# Side-chain replacements in an antibody Fv against a bacterial toxin

The site on this toxin, from a bacterium of the Terrabacteria group, poses a mixed chemical problem. Valine, methionine and aromatic side chains lie among arginines, glutamates and histidines, so a binder has to cover nonpolar surface while accommodating polar groups that would otherwise bond to water.

Target sequence: MEIFGSARKHGIADLDIAHAVDHAMAAGEQDDGKVVYLGPDRAGNMLEVVSVLRDDGTEIVIHAMWMRRIYETYLPDKGDTDG

Starting Fv: VH: EVQLVESGGGLVKPGGSLRLSCAASGFDFQLYIMHWVRQTPEKRLEWVATILTFFNTTYFPDSVKGRFTISRDNAKNSLYLQMNSLRAEDTAVYYCARVGLYDGGQQLEEMDVWGQGTTVTVSS VL: DIVMTQTPLSLSVTPGQPASISCKSSQRLLRSNGKILLNWYLQKPGQSPQLLIYYASNRFSGVPDRFSGSGSGTDFTLKISRVEAEDVGVYYCMQDYNLPYTFGGGTKVEIK

Structure prediction before any mutation:
């Protein structure tokens, strides 16, 4: 898995990005091979991570950010009710 | 460089239908959540539709739910609003808007780019 | 639905003087992560709305520093420290804390 500079714009560490992908609680896919992962960083904070799968099987992370609230409906359990 | 251009507005009778289009350019359209927001003749702003990316879930207020549908064609960089069973109170300028990702190093969750608007008039 | 109430409905301001616009929400807009989902937009004459302030107090890039947002709980304020001719238009507060997303009724700012 490679991480592009565009994925670091919010200052999320590479290991936290990798953790969110490895432990994704939900994922969505587009027709062009882009994937979004909704998963925790190493501290349990939810991330929204976008990747592209290349023809050679390499996965490239192109965006990473704190998961936006509107995506909470895709998680199996909403522990935050003060939102 | 980043642009949204609405089209498809016009005059329609109550009970009629109209399809609005929003052409996006200068950014990777498929990564962005999109809204439709309308402005009434009284200058009130009203959110009317949202389409997410990746999951393609849509949201509507009760005032238009069941009558309006929102869709996107990522290959054509286009957003659509299908409006059915139109009523006089749907008369407005309709804007498409992009929900931004970044403002410098800050995460953005707000509409950072708006189109110029297209006017829909529902009248007998 | 969250009701957003703006006051005043209009302001007439001498150039170079300050202006203050109030927005009150019918409930708190604070997420558990500390972000306040209250935003300000400006619509200049003949234009579409443009983002000024997000997260209650963050100026969007390119917005002059004479604009500032503040507030917590349910009471929010937009201030313009010295009004200029280009600041004329209608100002809207907006919440995207809960669906349906709602706007304030607008405050028209004019130069006298």
């Amino acid at each position: 898995m490679e991480i592009f500079g565009s994925a670091r714009k919010h200052g999320i560490a590479d290991l936290d990005i990798a953790h969110a992908v490895d432990h994704a609680m939900a994922a969505g896919e587009q027709d062009d091979g882009k994937v979004v992962y909704l998963g925790p960083d190493r501290a349990g904070n939810m991330l929204e991570v976008v990747s592209v799968l290349r023809d050679d099987g390499t996965e490239i992370v192109i965006h990473a950010m704190w998961m936006r609230r509107i995506y909470e409906t895709y998680l199996p359990d909403k522990g935050d009710t003060d939102g | 460089e980043v642009q949204l251009v609405e089209s498809g507005g016009g005059l329609v009778k109550p009970g009629g239908s109209l399809r609005l289009s929003c052409a996006a350019s200068g950014f990777d359209f498929q990564l962005y959540i999109m809204h439709w927001v309308r402005q009434t003749p009284e200058k009130r702003l009203e959110w009317v539709a949202t389409i997410l990316t990746f999951f393609n879930t849509t949201y509507f207020p009760d005032s238009v739910k069941g009558r309006f549908t929102i869709s996107r064609d990522n290959a054509k960089n286009s957003l659509y609003l299908q409006m059915n069973s139109l009523r006089a109170e749907d008369t407005a300028v309709y804007y498409c808007a992009r929900v931004g990702l970044y403002d410098g190093g800050q995460q953005l969750e707000e509409m950072d780019v708006w189109g110029q608007g297209t006017t829909v008039t529902v009248s007998s | 639905d969250i009701v957003m109430t703006q006051t005043p409905l209009s302001l007439s301001v001498t150039p170079g003087q300050p202006a203050s616009i109030s927005c009150k929400s019918s409930q708190r807009l604070l997420r558990s992560n500390g972000k306040i989902l209250l935003n300000w937009y400006l619509q200049k004459p003949g234009q579409s709305p443009q983002l000024l302030i997000y997260y209650a107090s963050n100026r969007f890039s390119g917005v002059p520093d004479r604009f500032s947002g503040s507030g917590s709980g349910t009471d929010f304020t937009l201030k313009i420290s010295r009004v200029e001719a280009e600041d004329v238009g209608v100002y809207y507060c907006m919440q995207d804390y809960n669906l349906p997303y709602t706007f304030g009724g607008g405050t028209k700012v004019e130069i006298k």

Antibody residues are marked HC (heavy chain) or LC (light chain), and unmarked residues belong to the toxin. Numbering is sequential along each chain. Each mutant is compared with the template, the best design up to that point. All structures and binding outcomes here are computed predictions, and none comes from an experiment.

## HC Y59V/Y102Q

Computed binding goes down with HC Y59V/Y102Q. In the starting design, HC Tyr59 of CDR-H2 rests on Ile70, and HC Tyr102 of CDR-H3 lies against Lys9, His10 and Met65. The mutant cannot be placed reliably on the toxin, so lost aromatic packing is only a plausible cause, and neither replacement can be singled out.

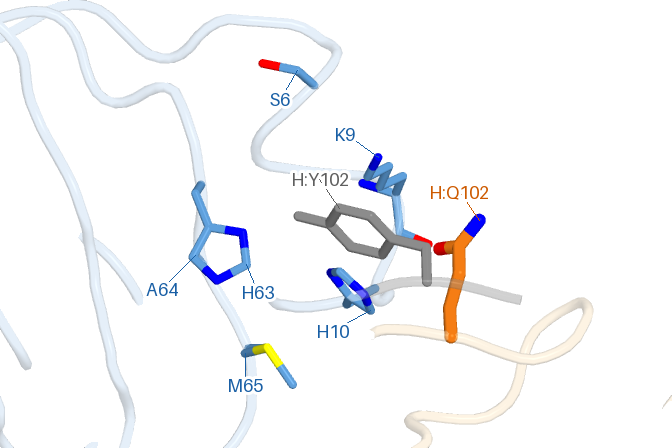
HC Y102Q near Lys9, His10 and Met65, with the old side chain in gray, the new one in orange and toxin residues in blue. Each close-up shows one of several predicted models, with close polar atoms joined by dashes; the description keeps to bonds found in a majority of the models.

## HC F54Y

HC F54Y raises computed binding and becomes the template. The phenylalanine in CDR-H2 contacts Gln30, Val36 and Val50 on the toxin's strands. Tyrosine keeps these contacts, adds Tyr71 and forms hydrogen bonds to Glu48 and Arg68. Its hydroxyl probably satisfies the charged groups beside this nonpolar patch.

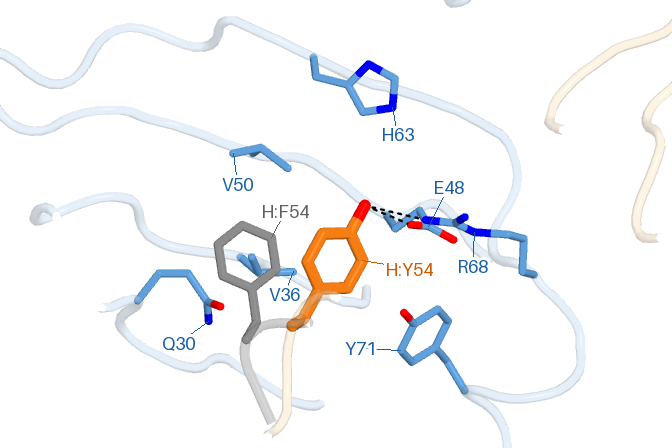
HC F54Y among Gln30, Val36, Glu48, Val50, Arg68 and Tyr71.

## LC S32L

LC S32L leaves computed binding about the same and is not kept. The serine in CDR-L1 only grazes Gly83, and leucine finds no lasting partner for its larger nonpolar surface.

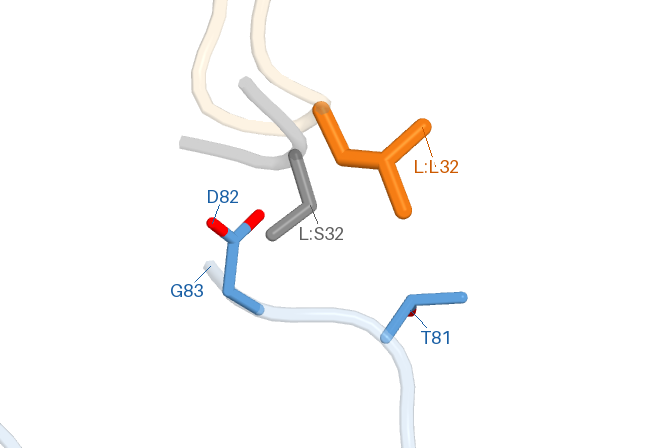
LC S32L beside Thr81, Asp82 and Gly83.

## HC L31Y

With HC L31Y, computed binding goes up sharply, and the replacement joins HC F54Y in the template. Both residues at this CDR-H1 position lie against His63 and hydrogen-bond to Arg68 through the backbone. Elsewhere, HC Gln107 gains a bond to the Met67 backbone, and CDR-H2 gains contact with Gly28 while losing some with Tyr71 and Tyr74. An aromatic ring may cover His63 better, but the contacts do not explain the size of the gain.

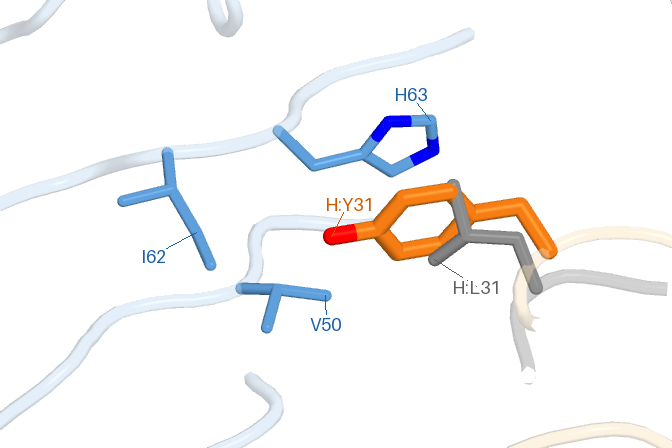
HC L31Y next to Val50, Ile62 and His63.

## HC L101Y/Y102D

Computed binding holds roughly level with HC L101Y/Y102D, so the template stands. HC Tyr101 retains the leucine's contact with Met65 and trades Arg68 for His10. HC Asp102 gives up the old ring's contacts with His10, Met65 and Trp66. The new tyrosine may compensate for its lost neighbor, although the pair does not separate the effects.

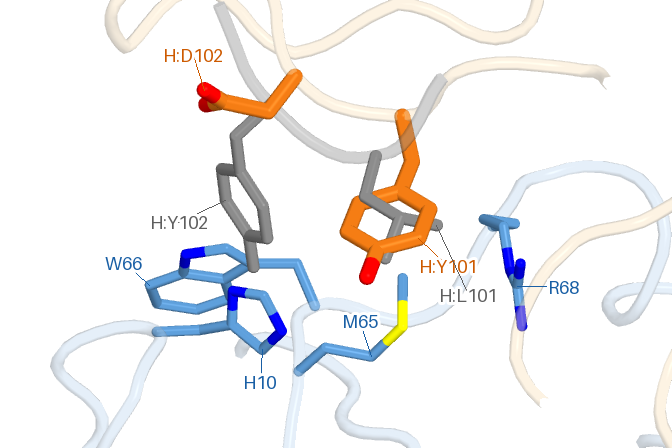
HC L101Y/Y102D with His10, Met65, Trp66 and Arg68.

## LC N98T

LC N98T makes no appreciable difference to computed binding and is set aside. Neither the template's asparagine nor the threonine engages the toxin steadily from this CDR-L3 position.

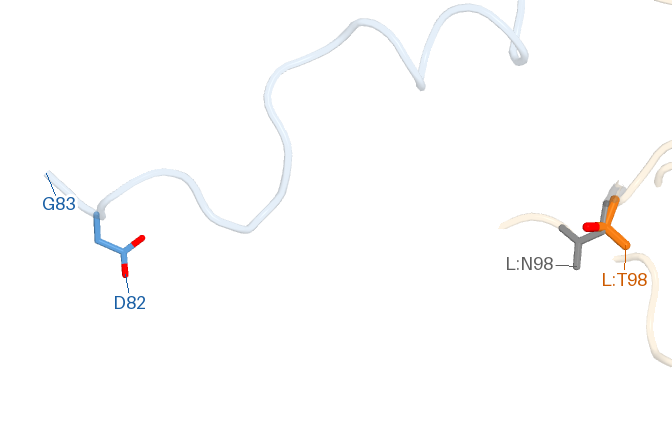
LC N98T near Asp82 and Gly83.

## HC Y54N

Computed binding goes down steeply with HC Y54N. Asparagine still hydrogen-bonds to Glu48 and touches Val36 and Tyr71, but it loses the bond to Arg68 and the packing against Gln30, Glu48 and Val50. A small polar group apparently cannot stand in for a ring that fills this space. The template keeps tyrosine.

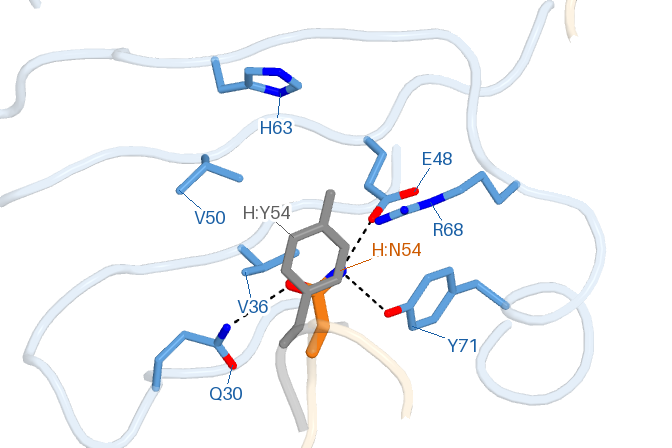
HC Y54N among Gln30, Val36, Glu48, Val50, Arg68 and Tyr71.

## HC Q107D

After HC Q107D, computed binding is essentially unchanged, and glutamine stays. In CDR-H3 it lies against Trp66 and bonds to the backbone of Trp66 and Met67, whereas aspartate makes no persistent contact. Those bonds may add little over bonds to water, or accompanying shifts in CDR-H2 may offset their loss.

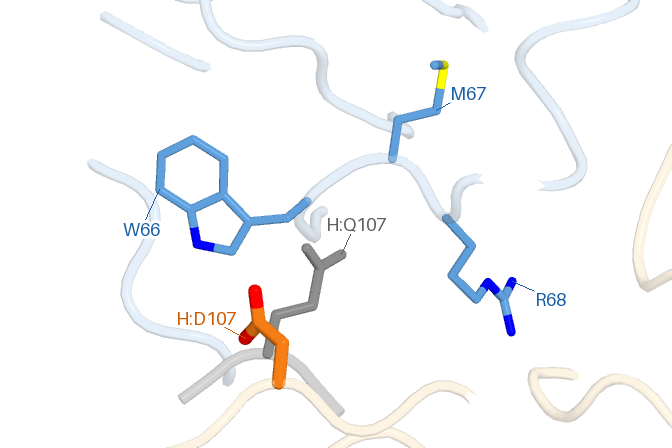
HC Q107D beside Trp66, Met67 and Arg68.

## HC L52W

HC L52W sends computed binding far down and is dropped. Leucine in CDR-H2 sits against the helical residues Ile70 and Tyr71. Tryptophan touches both and also reaches Tyr74, while Ile70 loses contact with HC Tyr59 and gains it with HC Ile33. The bulky indole may disturb neighboring side chains, though these changes do not clearly account for so large a loss.

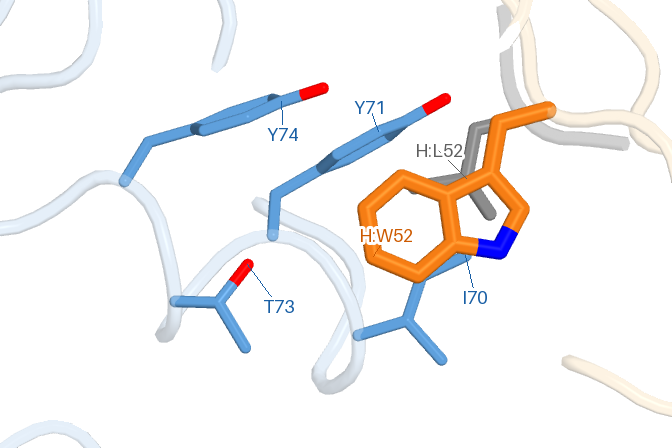
HC L52W against Ile70, Tyr71, Thr73 and Tyr74.

## HC L101Q/LC L37E

The pair HC L101Q/LC L37E has little effect on computed binding and is not carried forward. HC Gln101 keeps Met65, loses Arg68 and hydrogen-bonds to His10. LC Glu37 adds a salt bridge to Arg69, which the leucine simply rests against, while HC Gln107 loses its bond to Trp66. The cost of stripping water from the new polar groups may cancel their benefit.

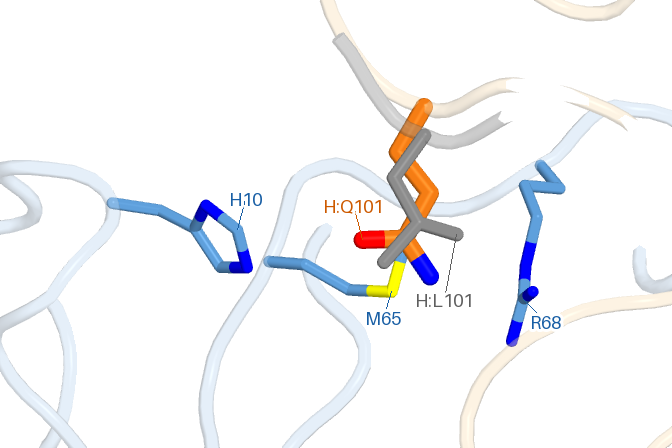
HC L101Q with His10, Met65 and Arg68.

## HC G105S

Computed binding stays about where it was with HC G105S, and the template is retained. The CDR-H3 glycine only brushes Trp66, and serine makes no stable contact.

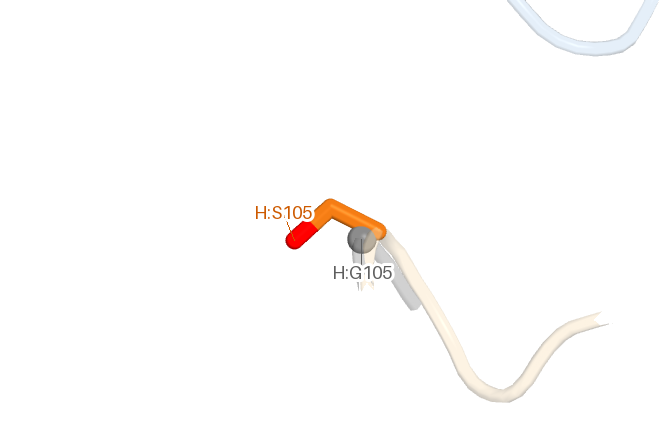
HC G105S, with no toxin residue close enough to be drawn.

## HC Y31S/LC R31Y

Together, HC Y31S/LC R31Y leave computed binding near that of the template, which remains in place. HC Ser31 keeps the backbone bond to Arg68 but loses His63. LC Tyr31 removes a positive charge near Arg69, lies against Arg69 and Glu72, and hydrogen-bonds to the latter. A light-chain gain may balance a heavy-chain loss, but neither replacement is tested alone.

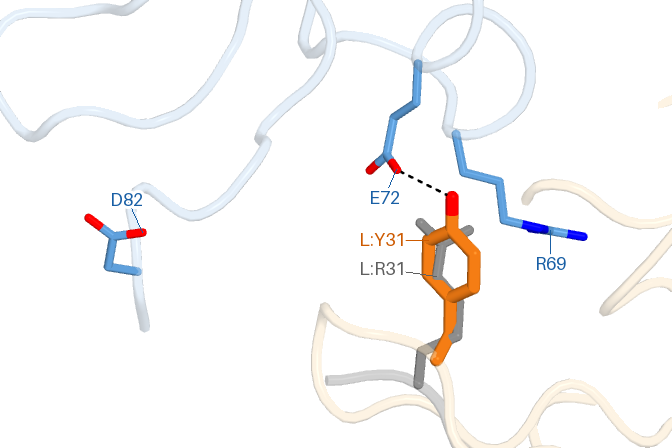
LC R31Y near Arg69, Glu72 and Asp82.

## LC Y97L

LC Y97L is neutral for computed binding and is not adopted. In this template the CDR-L3 tyrosine has no steady hold on the toxin, and leucine gains none.

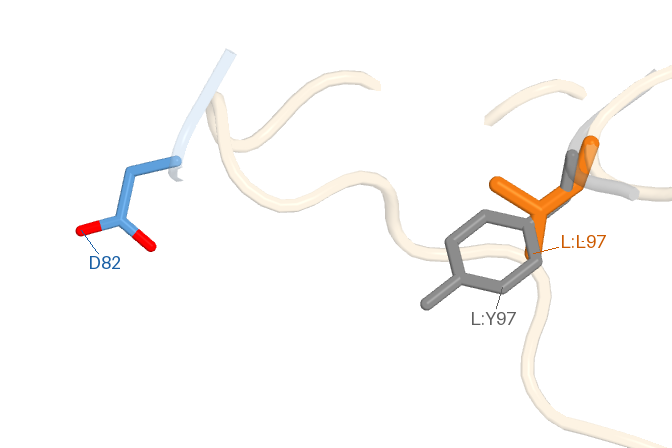
LC Y97L near Asp82.

## HC Y54F

The reversion HC Y54F brings computed binding down, so tyrosine stays. Phenylalanine still contacts Gln30, Val36, Val50 and Tyr71, but its side chain cannot hydrogen-bond to Glu48 or Arg68. Alongside the larger loss with asparagine, this suggests that the ring and the hydroxyl both contribute.

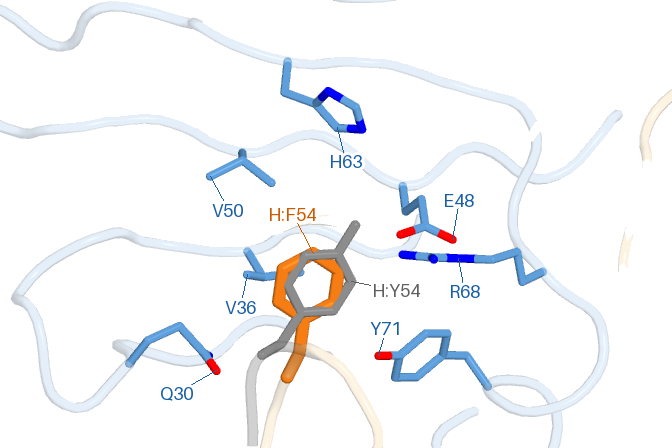
HC Y54F among Gln30, Val36, Glu48, Val50, Arg68 and Tyr71.

## HC E110D

No clear change in computed binding follows HC E110D, and glutamate is retained. The shorter aspartate loses a salt bridge from CDR-H3 to Arg69, which suggests that this ion pair contributes little overall.

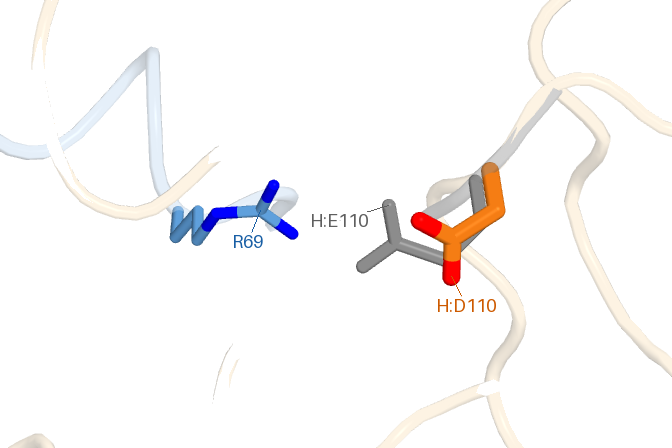
HC E110D beside Arg69.

## HC T53A/Q107M

Computed binding goes up with HC T53A/Q107M, and both replacements enter the template. HC Ala53 loses the threonine's side-chain bonds to Arg68 and Tyr71 but keeps its backbone bond to Tyr71. HC Met107 gives up the glutamine's bonds to the toxin backbone, stays against Trp66 and adds packing against Arg68. Nonpolar contact may suit this region better than the lost bonds, but the gain can be assigned only to the pair.

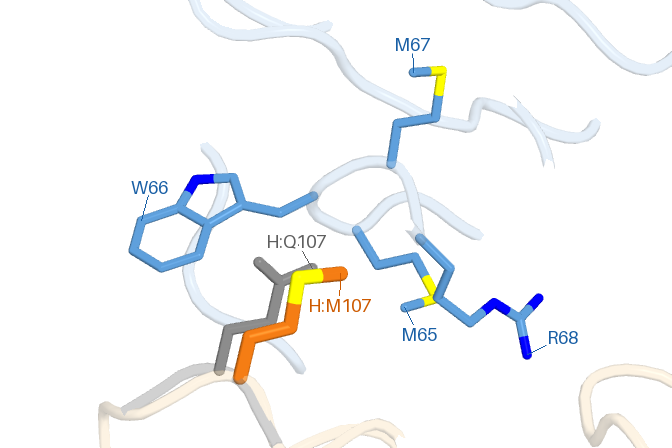
HC Q107M with Met65, Trp66, Met67 and Arg68.

## The resulting design and the site's preferences

The best design overall carries HC L31Y/T53A/F54Y/Q107M. Its computed binding is far above that of the starting Fv, and its interface is predicted with confidence.

Final Fv: VH: EVQLVESGGGLVKPGGSLRLSCAASGFDFQYYIMHWVRQTPEKRLEWVATILAYFNTTYFPDSVKGRFTISRDNAKNSLYLQMNSLRAEDTAVYYCARVGLYDGGQMLEEMDVWGQGTTVTVSS VL: DIVMTQTPLSLSVTPGQPASISCKSSQRLLRSNGKILLNWYLQKPGQSPQLLIYYASNRFSGVPDRFSGSGSGTDFTLKISRVEAEDVGVYYCMQDYNLPYTFGGGTKVEIK

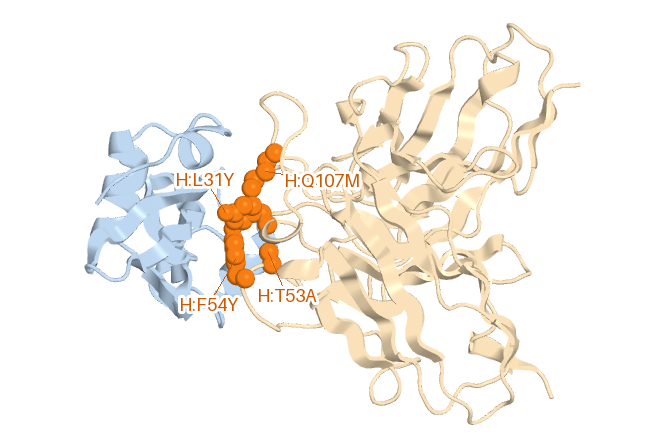
The final complex, with the toxin in pale blue, the Fv in pale orange and side chains that differ from the start as orange spheres.

The predictions favor an interface carried by the heavy chain. The clearest preference is tyrosine at HC 54, with its ring against Val36 and Val50 and its hydroxyl bonded to Glu48 and Arg68. Tyrosine is also strongly favored over leucine at HC 31, beside His63, while HC 52 prefers leucine to tryptophan against the toxin's helix. Alanine at HC 53 and methionine at HC 107 are favored as a pair. The light-chain replacements tested bring no net predicted gain, and mutants that make or break a salt bridge to Arg69 stay about level.

The changes to avoid, on these predictions, are removing the ring or the hydroxyl at HC 54, placing a bulky indole at HC 52, and giving up the tyrosines at HC 59 and HC 102 together.